User: The target is a PDZ domain-containing protein from Alphaproteobacteria: MAAVGGGILLLHTGPPKTPPAPPRDRLGILSAPPEASARAGGVLISKVRRGGPASSAGLMTGDVVVEFAGERTQRREDLLRVIAATPPGSFVPISYRRRDETLLTVMRLP
The starting binder is a nanobody: QVQLVETGGGLVQPGGSLRLSCTASGFTVDDYYMTWYRQAPGKQRELVAVISRYSDISNYTDSVRGRFTISRDNTKNMVYLQMNSLKPEDTAVYYCNVYKGTSWGQGTQVTVSS

A model of the two together, with the target as the first chain:
Amino acid sequence: MAAVGGGILLLHTGPPKTPPAPPRDRLGILSAPPEASARAGGVLISKVRRGGPASSAGLMTGDVVVEFAGERTQRREDLLRVIAATPPGSFVPISYRRRDETLLTVMRLP
Amino acid sequence: QVQLVETGGGLVQPGGSLRLSCTASGFTVDDYYMTWYRQAPGKQRELVAVISRYSDISNYTDSVRGRFTISRDNTKNMVYLQMNSLKPEDTAVYYCNVYKGTSWGQGTQVTVSS
């Protein structure tokens, strides 16, 4: 059975191409557990990495992401799916709730 | 079929104002995030402004924040870009579109020159 990425190191005569990094948090956030996000009606941010894309876009702990790149986001899996489908360098609109306000920011997605 | 027609460009002096209009057909502008992009000679098309689909909340790239205002008129199925305090760096062809839209209009040329 085929192991996945390990086969790419065979037979290369030049430096091997770096294997694709596993999907990583391109936004620089952690999301709250599913039940807290479900109560919030979107993806509840539990942490924002300093200097990451979300921090630069003005997102904060406690924000609830309700749409990302034009797609509704109820769960972190929704975010990951949309991020994976979005080319690096794209400008991405993000709709989020903070307290009782709906806000919009734009992020360049690395 | 989706069509977008941009109008309102022109030649203005620095510090001047222009209002761009975008007439949309084949879809309803309040169902989508609507955007303005611009493309200067030799540069890639860049996002300028976006307006949310289920509220008129908007946002802007840093270089135009405080000077440009995106809005829409759902009655006329139109989107606007009010551009104030124009600078030579704003010189570009301006395009509107739905976010991630692949149908582009001809754009409208804005030239800011003293």
Where do they meet?

Advisor: The nanobody covers target strands carrying Glu67, Phe91 to Pro93, Ser95 and Glu101 to Val106, along with the loop from Ala69 to Arg72. It uses all three CDR loops and its framework residue Leu47. Numbering is sequential along each chain and follows no antibody scheme. Every structure and binding outcome here is computed, with no experimental measurement behind it.

User: With the starting nanobody as the working design, what does Y99M do?

Advisor: Tyr99, in CDR3, rests against target Ala69 and Pro93 and hydrogen-bonds to the backbone of Phe91. The mutant is predicted to bind worse. It has no reliable placement on the target, so the cause is uncertain, though flexible methionine may fit less snugly.

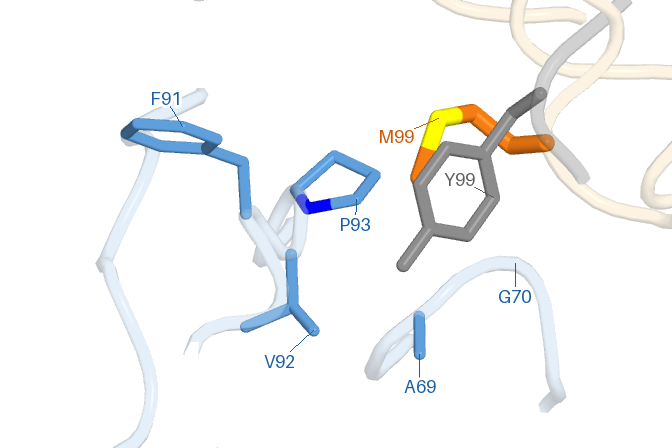
Y99M near target Ala69, Phe91 and Pro93, with the old side chain gray, the new one orange and target residues blue. Dashes in these pictures mark polar contacts in a single prediction; the discussion ignores those that don't recur across predictions.

User: And Y33I/Y99M?

Advisor: This also replaces Tyr33 in CDR1, which hydrogen-bonds to target Glu67 and Ser95 and lies against Glu67, Gly70, Pro93 and Leu104. The pair scores far below the working design, again without a dependable pose. The drop exceeds that of Y99M alone, plausibly because isoleucine has neither tyrosine's ring nor its hydroxyl.

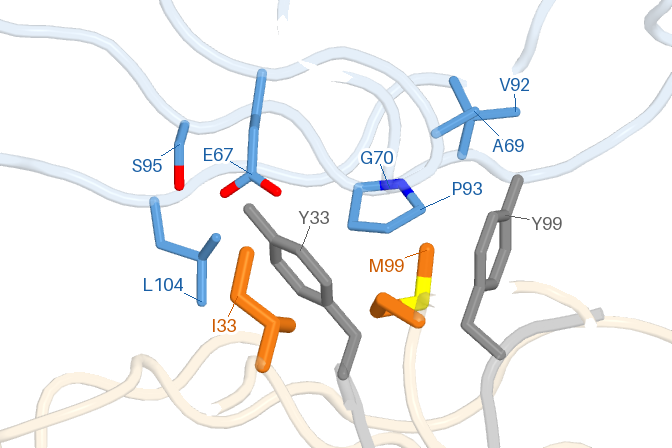
Y33I/Y99M with target Glu67, Ala69, Pro93 and Ser95.

User: What about I57E/Y99L?

Advisor: Besides Tyr99, this changes Ile57 in CDR2, which lies along target Thr102, Leu103 and Leu104. Predicted binding is worse. Glu57 only grazes Thr102 and Leu104, while Leu99 keeps Ala69 and Pro93 but loses the hydrogen bond. An acid may be unwelcome near target Glu101, but either mutation could be responsible.

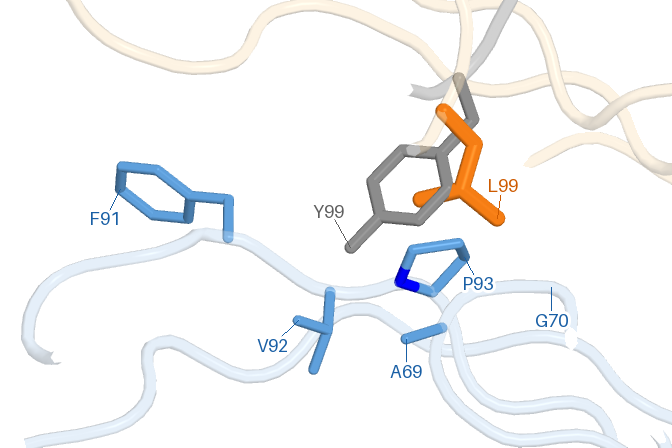
Y99L beside target Ala69, Phe91 and Pro93.

User: How does Y33F/I57Y fare?

Advisor: It removes the hydroxyl that Tyr33 offers to target Glu67 and Ser95, and puts a ring where Ile57 meets Thr102 to Leu104. It scores far below the working design and cannot be placed with confidence. Lost hydrogen bonds and added bulk are both possible causes.

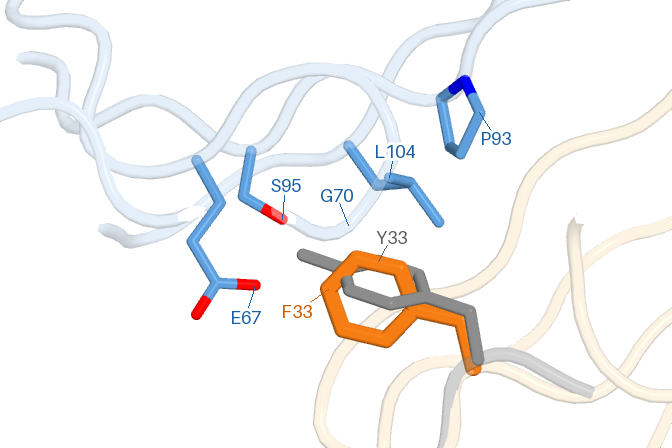
Y33F laid onto the earlier design's pose, with target Glu67, Pro93 and Ser95.

User: What happens with R53S/Y54E?

Advisor: In CDR2, Arg53 forms a salt bridge with target Glu67, though it also sits near the like-charged Arg72, and Tyr54 leans on Glu67. The mutant is predicted to bind worse, and its pose is uncertain. Together the mutations remove a positive partner for Glu67 and add a negative neighbor, which probably outweighs any relief near Arg72.

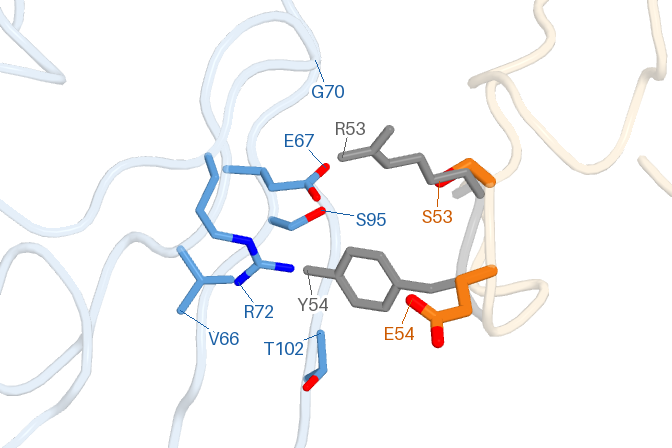
R53S/Y54E near target Glu67 and Arg72.

User: And I57V?

Advisor: This shortens the side chain lying along target Thr102 to Leu104. The mutant scores about level with the working design. Val57 keeps Leu103 and Leu104 and lets go of Thr102, so isoleucine's extra carbon seems to add little.

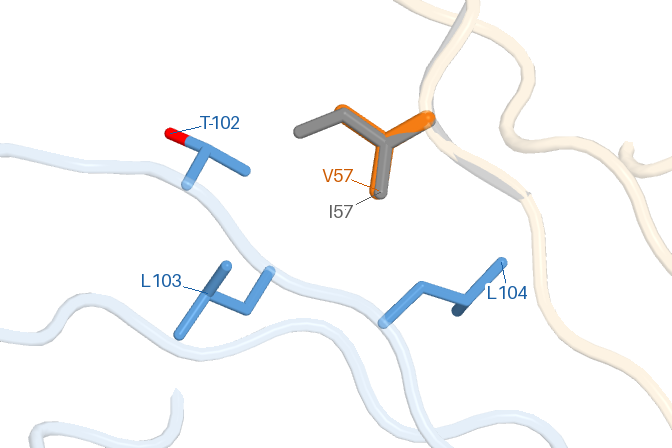
I57V with target Thr102, Leu103 and Leu104, the old binder laid onto the new pose.

User: What does V50F do?

Advisor: Val50, in CDR2, makes a hydrophobic contact with target Leu104. With phenylalanine there, the nanobody is predicted to bind worse. No trustworthy pose emerges, but the ring may be too large for the space valine fills.

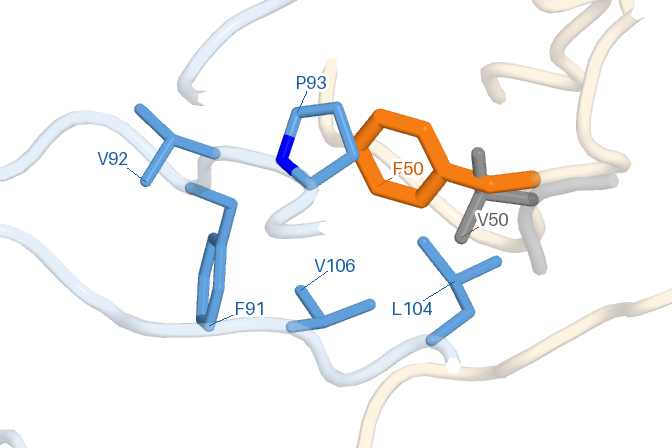
V50F near target Pro93, Leu104 and Val106.

User: How about Y99I?

Advisor: Tyr99 again gives up its hold on target Ala69, Pro93 and the Phe91 backbone. Predicted binding is essentially unchanged. Ile99 touches only Pro93, which suggests that the ring and hydrogen bond are dispensable. The contacts do not explain why isoleucine is tolerated better than methionine.

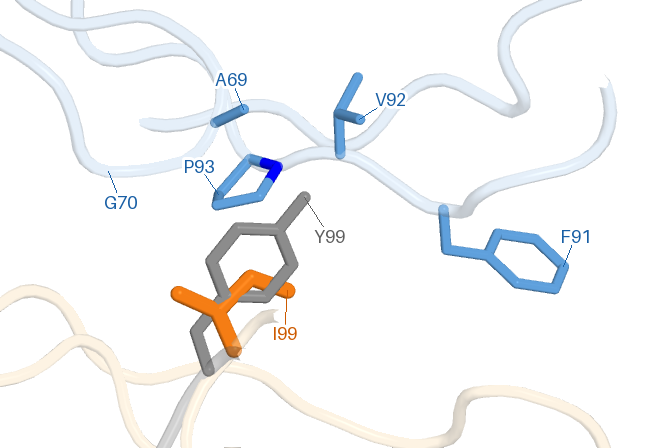
Y99I beside target Ala69, Phe91 and Pro93.

User: And S55T?

Advisor: Ser55, in CDR2, has no consistent contact with the target. The mutant scores above the working design and takes its place. Thr55 makes no consistent contact either, so the interface offers no explanation. Its branched side chain might steady the loop.

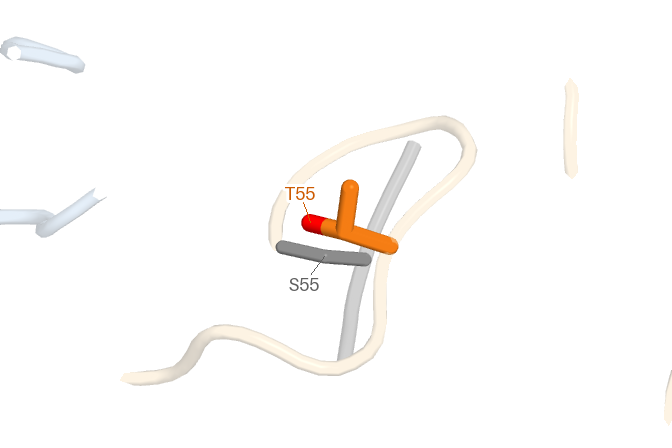
S55T, with no target residue close enough to be drawn.

User: With Thr55 in place, what does I57Q/K100M do?

Advisor: Ile57 still lies along target Thr102 to Leu104. Lys100, in CDR3, hydrogen-bonds to the target's Ala69 backbone and, in this design, forms a salt bridge with Glu71. The mutant is predicted to bind worse. Gln57 just brushes Thr102 and Leu104, and Met100 holds no lasting contact. Both the looser packing and the lost charge pair could contribute.

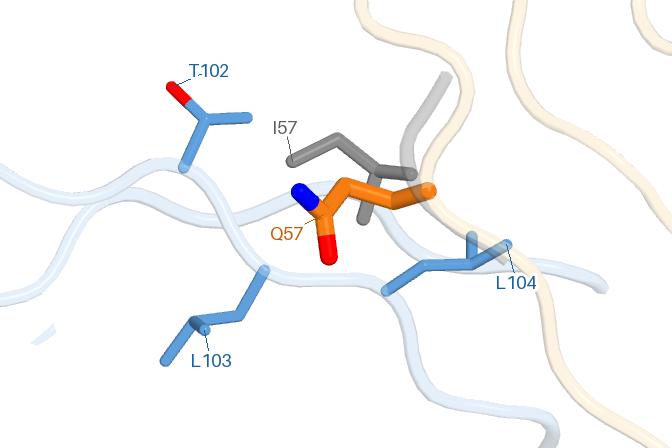
I57Q beside target Thr102, Leu103 and Leu104.

User: What about Y33H?

Advisor: Here Tyr33 hydrogen-bonds to target Glu67 and Ser95 and contacts Glu67, Gly70 and Pro93. Histidine scores far below it and leaves the pose unresolved. Although histidine is aromatic and can hydrogen-bond, it probably cannot reach as far as tyrosine's hydroxyl. This single mutation shows how sensitive the position is.

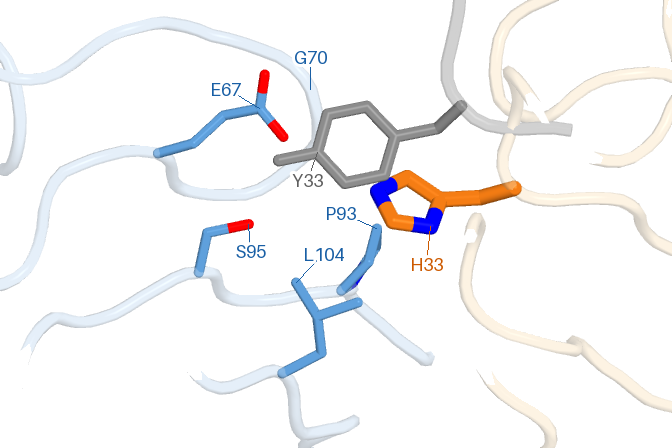
Y33H with target Glu67, Gly70, Pro93 and Ser95.

User: How does S52I/Y99L turn out?

Advisor: Ser52, in CDR2, lightly touches target Ser95 and Leu104, while Tyr99 contacts Ala69, Pro93 and the Phe91 backbone. The pair is predicted to bind far worse. Ile52 gains no firmer contact, and Leu99 loses the hydrogen bond.

Binder Arg53 gains a hydrogen bond to the target's Gly70 backbone, but Tyr33 loses Ser95, Val50 loses Leu104 and Ile57 loses Leu103. That pattern suggests crowding at position 52, although Y99L may share the blame.

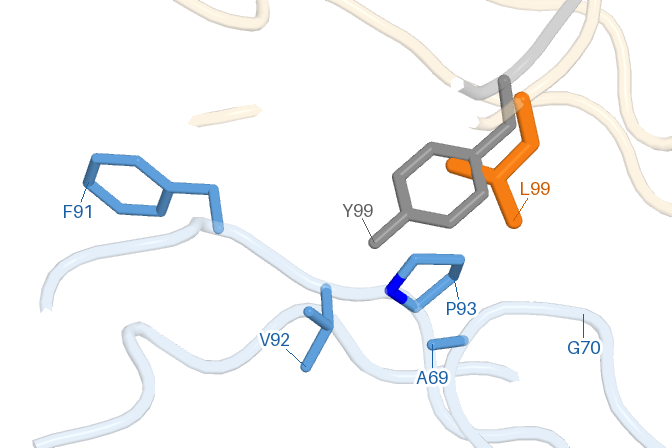
Y99L next to target Ala69, Phe91 and Pro93.

User: And S52A/I57K?

Advisor: This changes the same lightly engaged Ser52, plus Ile57 along target Thr102 to Leu104. The mutant scores above the working design, so both mutations are carried forward. Ala52 nestles against Leu104, while Lys57 keeps Thr102 and forms a salt bridge with Glu101. A small nonpolar group suits leucine and a positive charge suits glutamate, but their separate contributions are unknown.

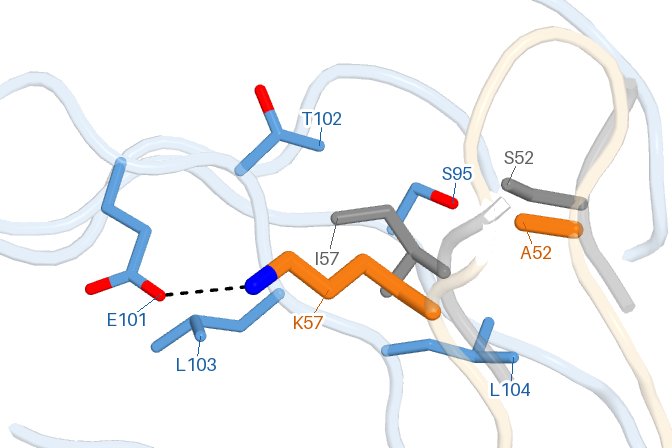
S52A/I57K with target Ser95, Glu101, Thr102 and Leu104.

User: From there, what does N59T do?

Advisor: Binder Asn59 hydrogen-bonds to the backbone of target Leu104 and now contacts Leu104, Thr105 and Val106. Threonine is predicted to bind about equally well and is not adopted. It keeps the packing without the hydrogen bond, so covering this strand may matter more than bonding to it.

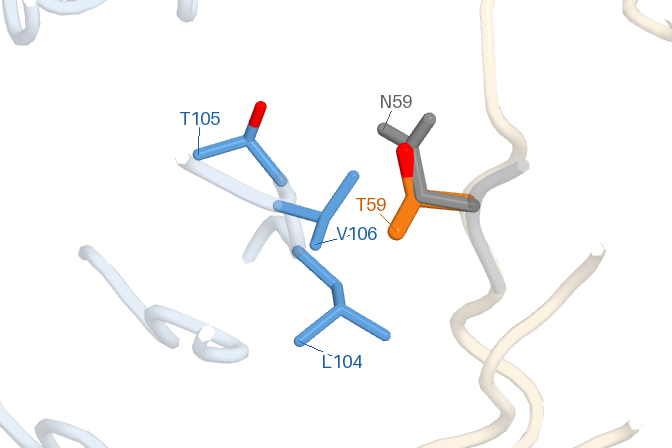
N59T beside target Leu104, Thr105 and Val106.

User: What about V50Y/S58M?

Advisor: Val50 now touches target Pro93 and Leu104, and Ser58, also in CDR2, skims Leu104. The mutant falls far below the working design, with no credible pose. As with V50F, a ring at position 50 may not fit, though the methionine's effect cannot be separated out.

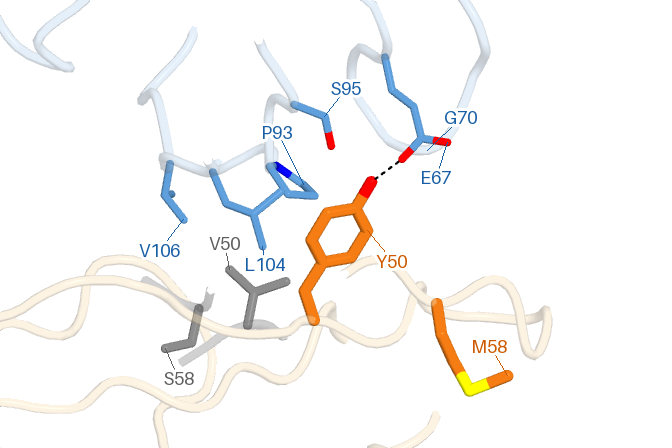
V50Y/S58M near target Pro93, Leu104 and Val106.

User: And N59T/Y99F?

Advisor: Asn59 bonds to the target backbone at Leu104 and Tyr99 does so at Phe91, each with packing alongside. The mutant scores about the same, and the working design stays. Thr59 covers Leu104 to Val106, and Phe99 covers Ala69, Val92 and Pro93. Both hydrogen bonds are gone, so neither appears essential.

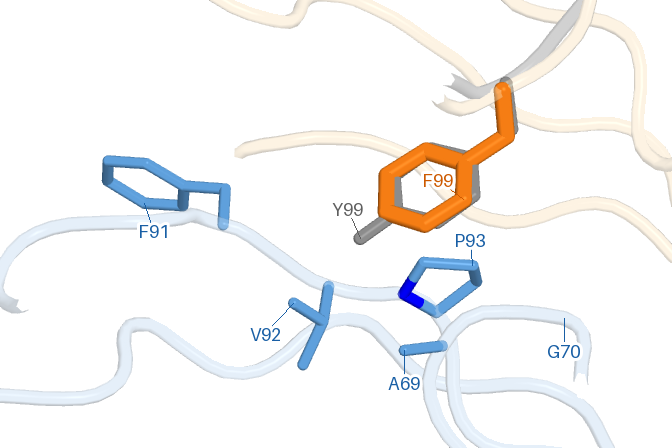
Y99F with target Ala69, Val92 and Pro93.

User: What happens with A52H/S58T?

Advisor: Ala52 sits against target Leu104, which Ser58 only grazes. Predicted binding is far worse. His52 keeps Leu104 and hydrogen-bonds to Ser95, while Thr58 stays marginal. Binder Thr55 picks up target Thr102, but Lys57 loses that contact and Tyr33 loses its bond to Ser95. The larger residue at 52 probably displaces a more useful interaction, although S58T is not tested alone.

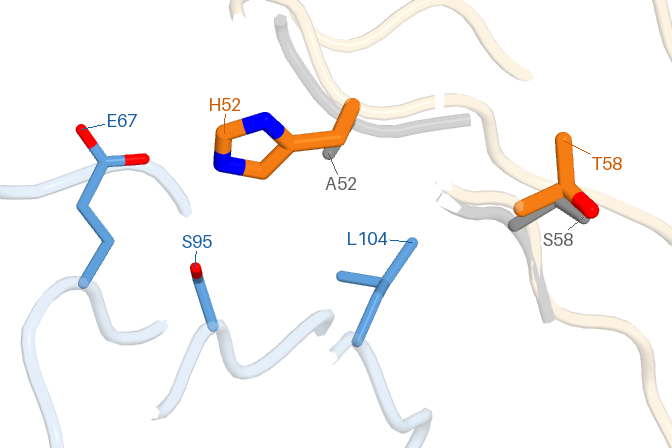
A52H/S58T with target Glu67, Ser95 and Leu104.

User: How about D56G/N59H?

Advisor: Asp56, in CDR2, has no regular target partner, while Asn59 lies along target Leu104 to Val106 with its backbone hydrogen bond. This mutant is predicted to bind better and becomes the working design. His59 covers the same stretch without that bond, Gly56 makes no stable contact, and binder Thr55 now meets target Thr102. Glycine may let the loop settle while removing a negative charge from a binder facing an acidic site, or the histidine may pack better.

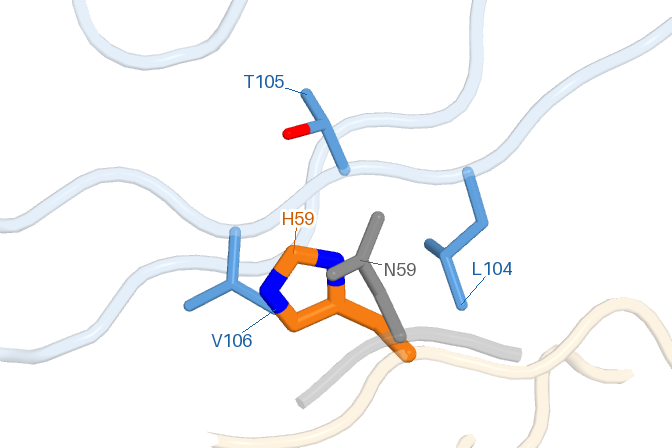
N59H beside target Leu104, Thr105 and Val106.

User: And Y33L?

Advisor: Tyr33 still hydrogen-bonds to target Glu67 and Ser95 and lies against Glu67, Gly70, Pro93 and Leu104. The mutant scores far below the working design. Leu33 retains only Gly70 and Pro93, and the nanobody shifts. Binder Val50 gains Pro93, and Arg53 and Tyr54 make backbone hydrogen bonds with Glu67, but the salt bridges from Arg53 to Glu67 and Lys57 to Glu101 both break. Tyr33 apparently sets the position on which those charge pairs depend.

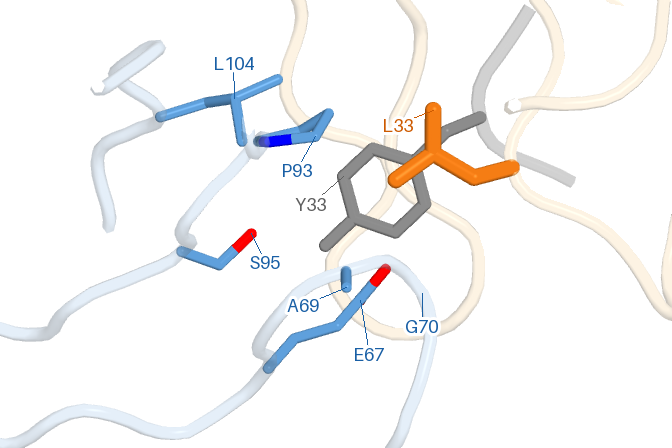
Y33L with target Glu67, Gly70, Pro93 and Ser95.

User: Which design is best overall?

Advisor: The one carrying S52A/S55T/D56G/I57K/N59H: QVQLVETGGGLVQPGGSLRLSCTASGFTVDDYYMTWYRQAPGKQRELVAVIARYTGKSHYTDSVRGRFTISRDNTKNMVYLQMNSLKPEDTAVYYCNVYKGTSWGQGTQVTVSS
It is predicted to bind far better than the starting nanobody, and its modelled interface is confident. All its mutations lie in CDR2.

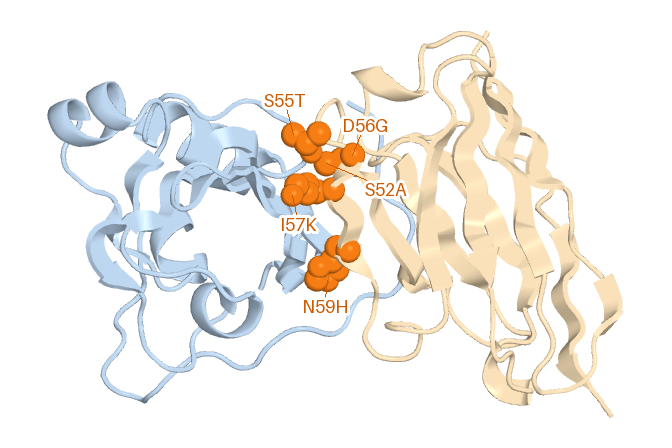
The whole final complex, with the target pale blue, the binder pale orange and the side chains that differ from the start as orange spheres.

User: So what does this target want from a binder?

Advisor: Above all, the predictions favor tyrosine at binder position 33, with its ring over target Gly70 and Pro93 and its hydroxyl reaching Glu67 and Ser95. Every mutant lacking it scores far lower.

Around it, they favor positive side chains facing the target's glutamates: Arg53 for Glu67, Lys57 for Glu101 and Lys100 for Glu71. The evidence for each comes from paired mutations. Target Leu104 appears to suit small nonpolar neighbors such as binder Val50 and Ala52, while binder Leu47 covers Phe91 and Val106.

Positions 59 and 99 are more forgiving. Histidine, threonine or asparagine at 59 can cover target Leu104 to Val106, and tyrosine, phenylalanine or isoleucine at 99 can meet Pro93, though methionine there scores lower. Thr55 is favored too, as is Gly56 together with His59, perhaps through the shape of the loop.

The predictions argue against bulky residues at 50 or 52, acids at 54 or 57 near the target's glutamates, and any new contact that costs Tyr33 its hydrogen bonds.